Student: The target is a helix-turn-helix DNA binding domain protein from unclassified Caudoviricetes.

Target sequence: MATVTTKKNMVMLTNITEADRDVLSILALKGRLGYAIRIGRTDGMALAKARQLAEKYNWPEGMKTMKQAERFVLACHAAWKSE

Starting minibinder: MEESAARIFLRKLSDWVEEQPEGYTSEEMREFFSSLMEEFPGEDREIVRAYADFFIEIFEEMDFE

This is the structural model for those sequences.
Amino acid sequence: MATVTTKKNMVMLTNITEADRDVLSILALKGRLGYAIRIGRTDGMALAKARQLAEKYNWPEGMKTMKQAERFVLACHAAWKSE
Amino acid sequence: MEESAARIFLRKLSDWVEEQPEGYTSEEMREFFSSLMEEFPGEDREIVRAYADFFIEIFEEMDFE
Repeated sequence: MATVTTKKNMVMLTNITEADRDVLSILALKGRLGYAIRIGRTDGMALAKARQLAEKYNWPEGMKTMKQAERFVLACHAAWKSE
Repeated sequence: MEESAARIFLRKLSDWVEEQPEGYTSEEMREFFSSLMEEFPGEDREIVRAYADFFIEIFEEMDFE
């Protein structure tokens, strides 16, 4: 069942699965959230994207703060690495 | 133990991201991808380019700098 590849966007359907796009998003968010936290600023778009993924994966913890979002993203990255 | 170009790319990107515990910038990311592309010849490079372009698009859509 590879139907997801035909709906979204694209042209690169056969090269990038939905799961791989999610992993790429997690890795991108890790960079942006980590940098924003280090310099003491809020990255609202990164936070919003992290919340979308947290809902998709039914993350049970809060997603209100930058550090909460980073915690989620770090957990996803660790889970992906252990697969 | 054959590993696809996409899988190799993701593993190398994951390793690089772990080396940046305090995050990274768009400039650092693009520099990394420029270097990484040299490791993928031929058709494999096109696969990796698609992954990198998608990553860059995600990262920079959130970038206000």

All structures and binding outcomes here are computed predictions, not measurements.

How does the first step, E18K with F59D, compare with the starting design in affinity?

Tutor: It is predicted to fall short. In binder helix 1, E18 forms a salt bridge with target K81, which lysine cannot keep. In helix 3, F59 lies against target A28, G31 and R32, and aspartate trades that packing for a salt bridge to R32. Either loss could be responsible. The start remains the running best.

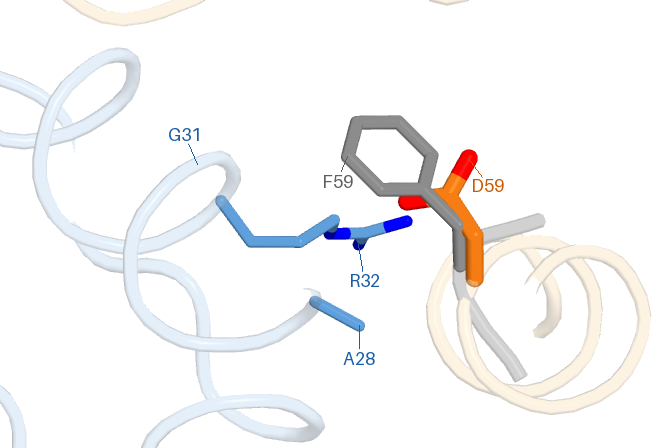
F59D beside target A28, G31 and R32, with the old side chain gray, the new one orange and target residues blue. The close-ups each come from a single predicted structure, whose polar contacts are dashed; the text goes by what most predictions agree on, which may be fewer bonds.

Student: Would S14Q with I58A bind better or worse than the running best?

Tutor: Worse, by prediction. S14 in helix 1 hydrogen-bonds to target H77 and rests against W80, whereas glutamine meets target L27 instead. I58 in helix 3 covers target L24, S25 and A28, while alanine only grazes A28. Both changes plausibly loosen the fit, and neither is kept.

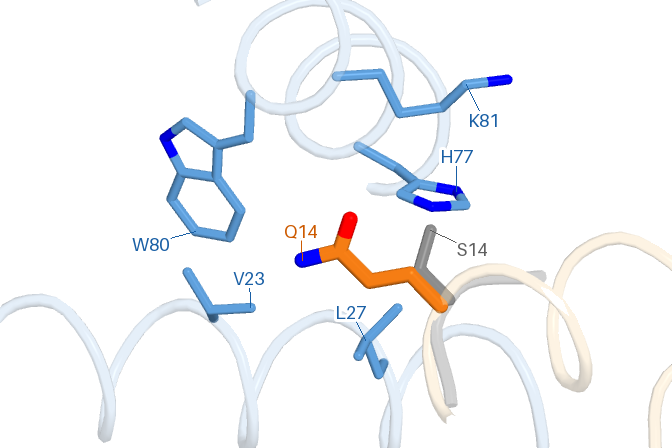
S14Q with target L27, H77 and W80.

Student: Does F54R with M62L tend to improve or spoil binding?

Tutor: The prediction suggests neither, so the running best stands. Both sit in helix 3. Arginine keeps F54's contacts with target I16 and L24 but brings a positive charge near target R21. M62 reaches target L29, R32, M45 and A46, and leucine retains only M45. The contacts don't explain why this costs so little.

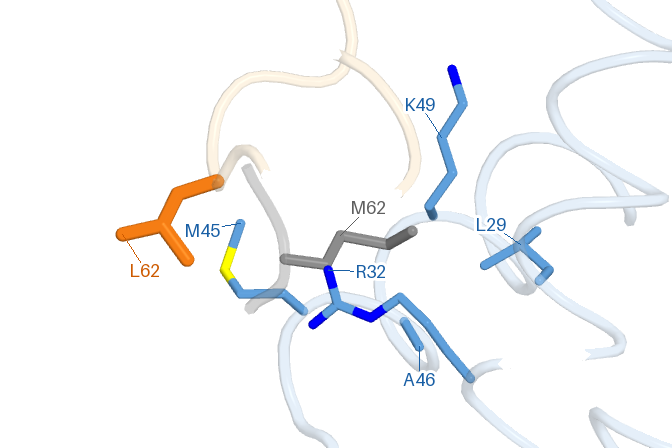
M62L with target L29, R32, M45 and A46.

Student: How does L10A with E18M compare with the running best?

Tutor: Its predicted affinity is lower. L10 in helix 1 nestles against target D20, L24 and W80, and alanine makes no lasting contact. Methionine at 18 still touches target H77 and K81 but gives up the salt bridge, although binder D15 now pairs with K81. Binder Y51 also loses target D20, so there are several possible causes.

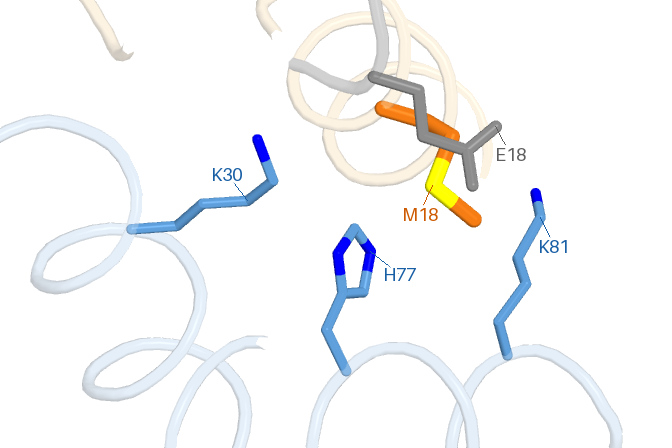
E18M with target K30, H77 and K81.

Student: Would I47A with F59Y bind better or worse?

Tutor: About the same in the prediction, so neither is carried forward. Position 47 in helix 3 has no stable target contact with either side chain. Tyrosine at 59 preserves the packing against target A28, G31 and R32 and the backbone hydrogen bond to R32, suggesting that another aromatic ring can do the same job.

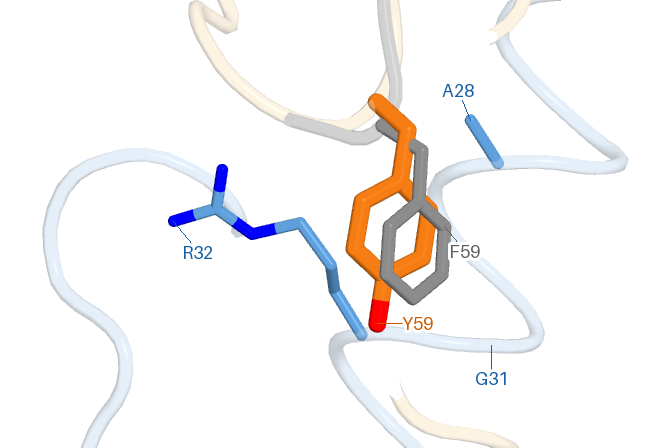
F59Y with target A28, G31 and R32.

Student: Is F55Y with E61R likely to improve binding or spoil it?

Tutor: It is expected to spoil it. Both lie in helix 3, where position 61 only brushes target R32 and M45 before and after. Tyrosine keeps F55's contacts with target L24, L27 and A28 and adds a hydrogen bond to L27's backbone, but binder Y24 loses its backbone bond to target G31. A hydroxyl may be awkward in this nonpolar patch, though its effect isn't isolated.

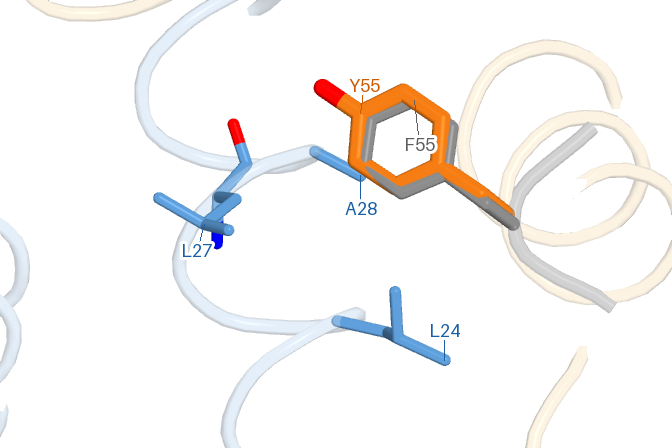
F55Y with target L24, L27 and A28.

Student: How does E22G with E43K measure up in affinity?

Tutor: It is predicted to outperform the start and becomes the running best. E22, in the loop after helix 1, forms a salt bridge with target R38. Glycine gives that up, keeps the backbone hydrogen bond to R38 and adds one to the backbone of target Y35, perhaps because it lets the loop bend more freely. Elsewhere, binder D63 pairs with target R32, while binder Y51 loses its hydrogen bond to target D20. Position 43 in helix 3 makes no lasting contact, but its charge reversal could still contribute.

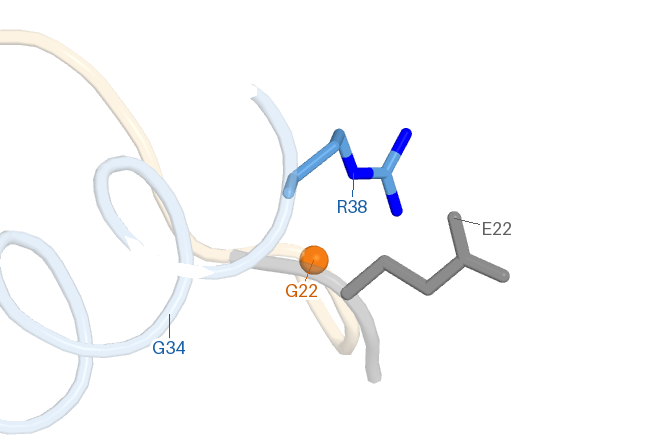
E22G with target G34 and R38.

Student: Would the variant with Y24F and F59W bind the target better or worse than the running best?

Tutor: Better, the prediction says, and both are kept. In the loop, phenylalanine lacks Y24's hydrogen bond to the backbone of target L27 but keeps its packing and backbone bond with target G31. F59 touches target A28 and R32 in the preceding design, and the broader tryptophan also covers G31. Glycine has no side chain, so it may offer a ring a flat place to lie. Binder R7 also gains a salt bridge to target D20. The credit belongs to the pair.

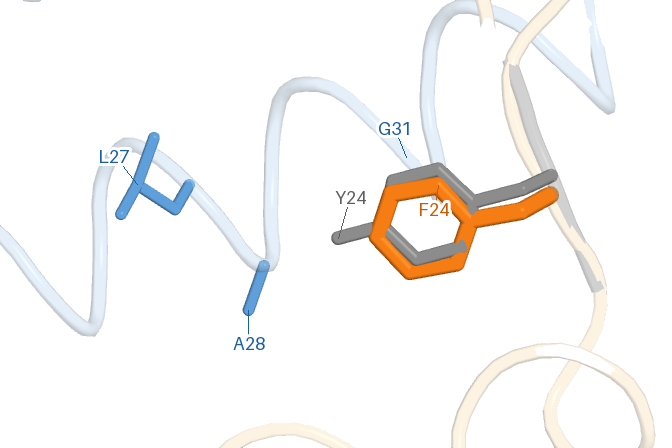
Y24F with target L27, A28 and G31.

Student: Does R7K with F54Y help or harm binding?

Tutor: It seems to do neither in the prediction, and both are dropped. Lysine at 7, in helix 1, loses the salt bridge to target D20, which suggests that bridge is dispensable. Tyrosine at 54 meets target I16, R21 and L24 just as phenylalanine does.

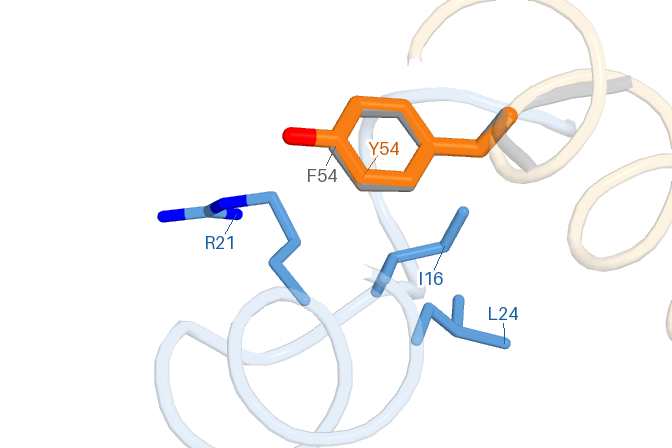
F54Y with target I16, R21 and L24.

Student: Where does L13F with Y51F stand against the running best?

Tutor: Far below it in predicted affinity. In the running best, Y51 in helix 3 touches target I16 and again hydrogen-bonds to target D20. Phenylalanine, lacking the hydroxyl, instead meets the target's A2, V4 and L13, and the binder shifts position. Binder R7 and L10 lose D20 too. The hydroxyl may help hold the binder in place, but extra bulk at binder position 13 in helix 1, still against target L27, could also drive the shift.

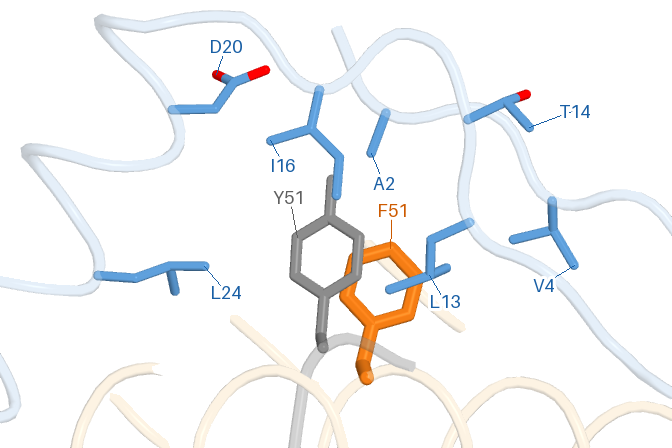
Y51F with target A2, V4, L13, I16 and D20.

Student: Would F9L with F54E bind more tightly or less?

Tutor: Neither; computed binding is about the same, and the running best stays. F9 in helix 1 only skims target L24, and leucine has no regular contact. Glutamate at 54 keeps the contacts with target I16, R21 and L24 and adds a salt bridge to R21. The cost of partly burying a charge may offset that pairing.

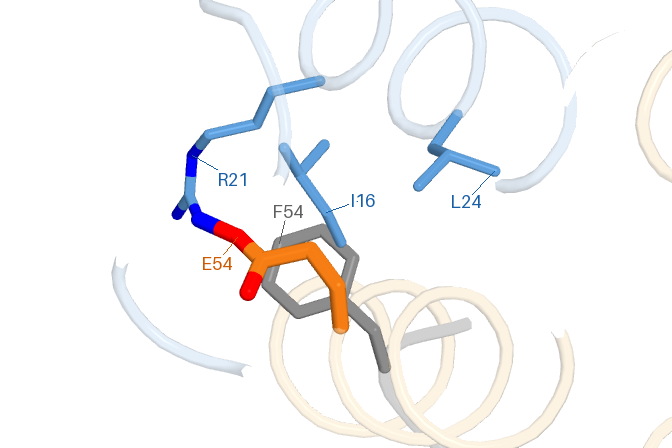
F54E with target I16, R21 and L24.

Student: Does V48A with F54T tend to improve or spoil binding?

Tutor: It improves predicted binding, and both changes join the running best. Position 48 in helix 3 has no stable target contact either way, and threonine at 54 touches the same target residues, I16, R21 and L24. Smaller side chains might let the helix settle better, but the contacts don't explain the gain or show which change supplies it.

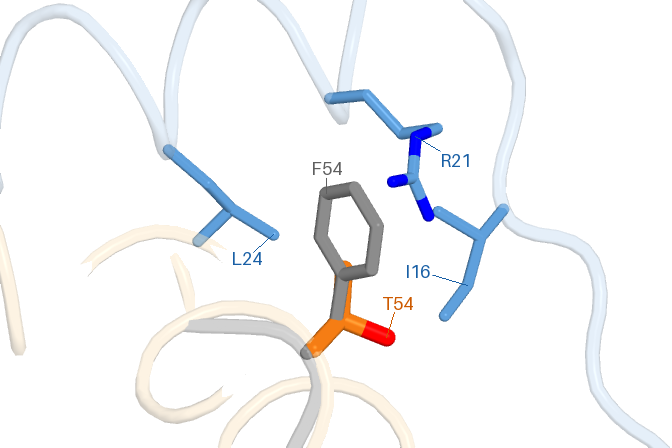
F54T with target I16, R21 and L24.

Student: How does F24W with F55Y compare?

Tutor: It is predicted to fall short of the running best. Tryptophan keeps the loop's hold on target G31 and also reaches K30, but binder G22 loses its backbone bond to target Y35. Tyrosine at 55 touches the same nonpolar patch, this time without a hydrogen bond. Both steps containing F55Y fare worse, which casts suspicion on it, though it never appears alone.

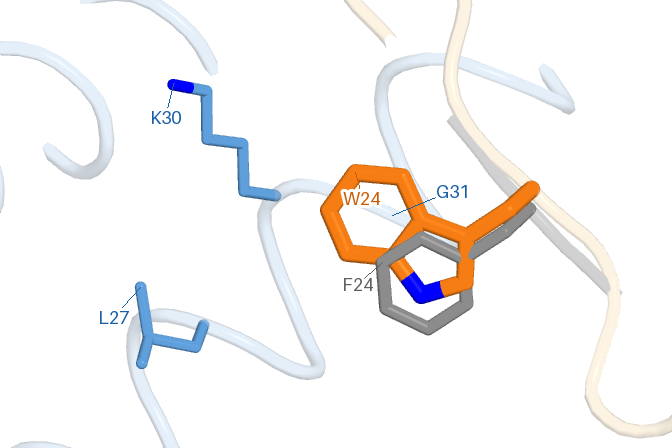
F24W with target L27, K30 and G31.

Student: Would E18D with E27R bind better or worse?

Tutor: About the same, as modelled, so neither is kept. E18 now forms salt bridges with target K30 and K81. The shorter aspartate keeps both while losing the packing against target H77 and K81, so charge may matter more than length here. Binder position 27, in helix 2, has no lasting contact before or after.

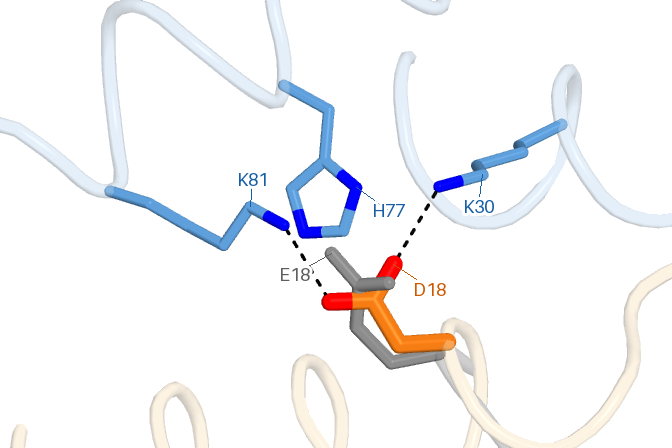
E18D with target K30, H77 and K81.

Student: Does S14Y with G23K strengthen or weaken binding?

Tutor: It is predicted to weaken it greatly. Tyrosine at 14 touches target L27, H77, W80 and K81 but loses serine's hydrogen bond to H77. G23 in the loop lightly skirts the target, whereas lysine presses against target Y35 and puts a positive charge near target R32. Binder G22 loses its bond to Y35, and binder V17 loses target L27. Crowding and charge repulsion are both plausible.

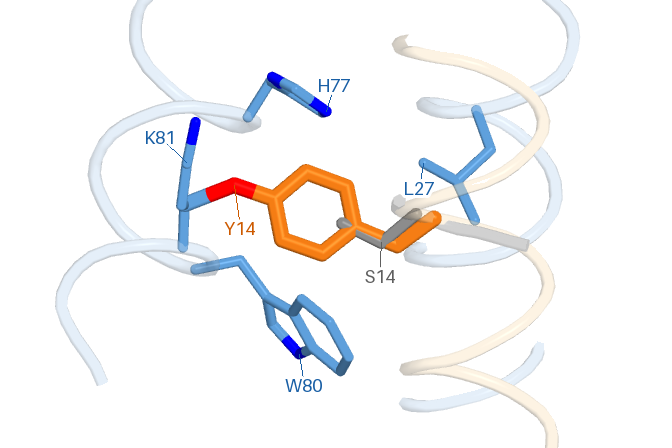
S14Y with target L27, H77, W80 and K81.

Student: How does R30L with A50Q compare with the running best?

Tutor: It matches it closely in predicted affinity and is not carried forward. Binder position 30, in helix 2, makes no stable contact either way. In helix 3, glutamine exchanges A50's packing against target T14 for a hydrogen bond to target N15. Binder E61 gains a salt bridge to target R21 as binder R7 loses its own to D20, so the trades may cancel.

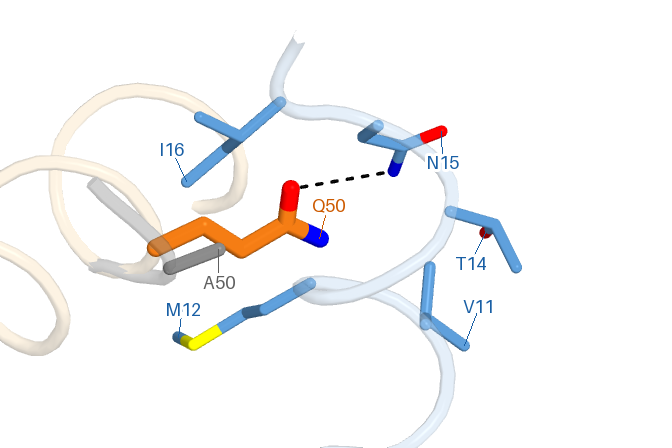
A50Q with target T14, N15 and I16.

Student: Which design is best overall?

Tutor: The one carrying E22G, Y24F, E43K, V48A, F54T and F59W. It is predicted to bind far better than the start, with a confidently modelled interface.

Final sequence: MEESAARIFLRKLSDWVEEQPGGFTSEEMREFFSSLMEEFPGKDREIARAYADTFIEIWEEMDFE

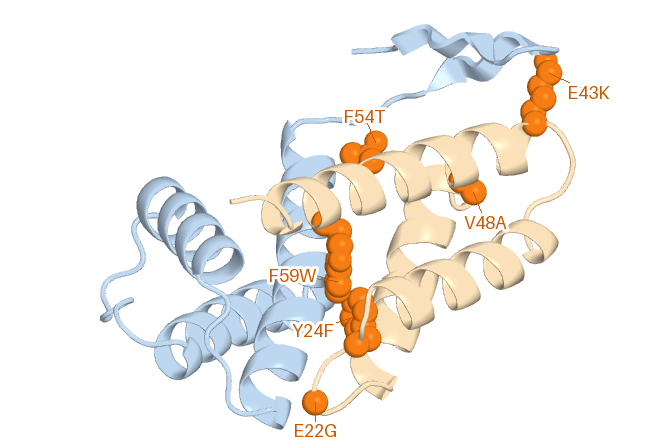
The final complex, with the target pale blue, the binder pale orange and side chains that differ from the start as orange spheres.

Student: What does this target want from a binder?

Tutor: The predictions favor nonpolar cover over target L24, L27 and A28, supplied by binder L10, L13, V17, F55 and I58. They favor an aromatic ring at binder 59 against target G31 and R32, with methionine or leucine at 62 reaching target M45. Around that core, they favor serine at 14 for target H77, an acidic side chain at 18 for target K30 and K81, and tyrosine at 51 for target D20. The best loop has glycines at 22 and 23 and phenylalanine at 24, with its backbone bonding to target G31, Y35 and R38. Binder position 54 accepts varied chemistry, with threonine in the best design.

Because the changes come in pairs, each preference is an inference. With that caution, the predictions argue against trimming binder 10 or 58 to alanine, removing the negative charge at 18, putting aspartate at 59, adding a hydroxyl at 55 or enlarging 24 to tryptophan. The largest predicted losses come from pairing extra bulk at 13 with removal of the hydroxyl at 51, and a large ring at 14 with lysine at 23.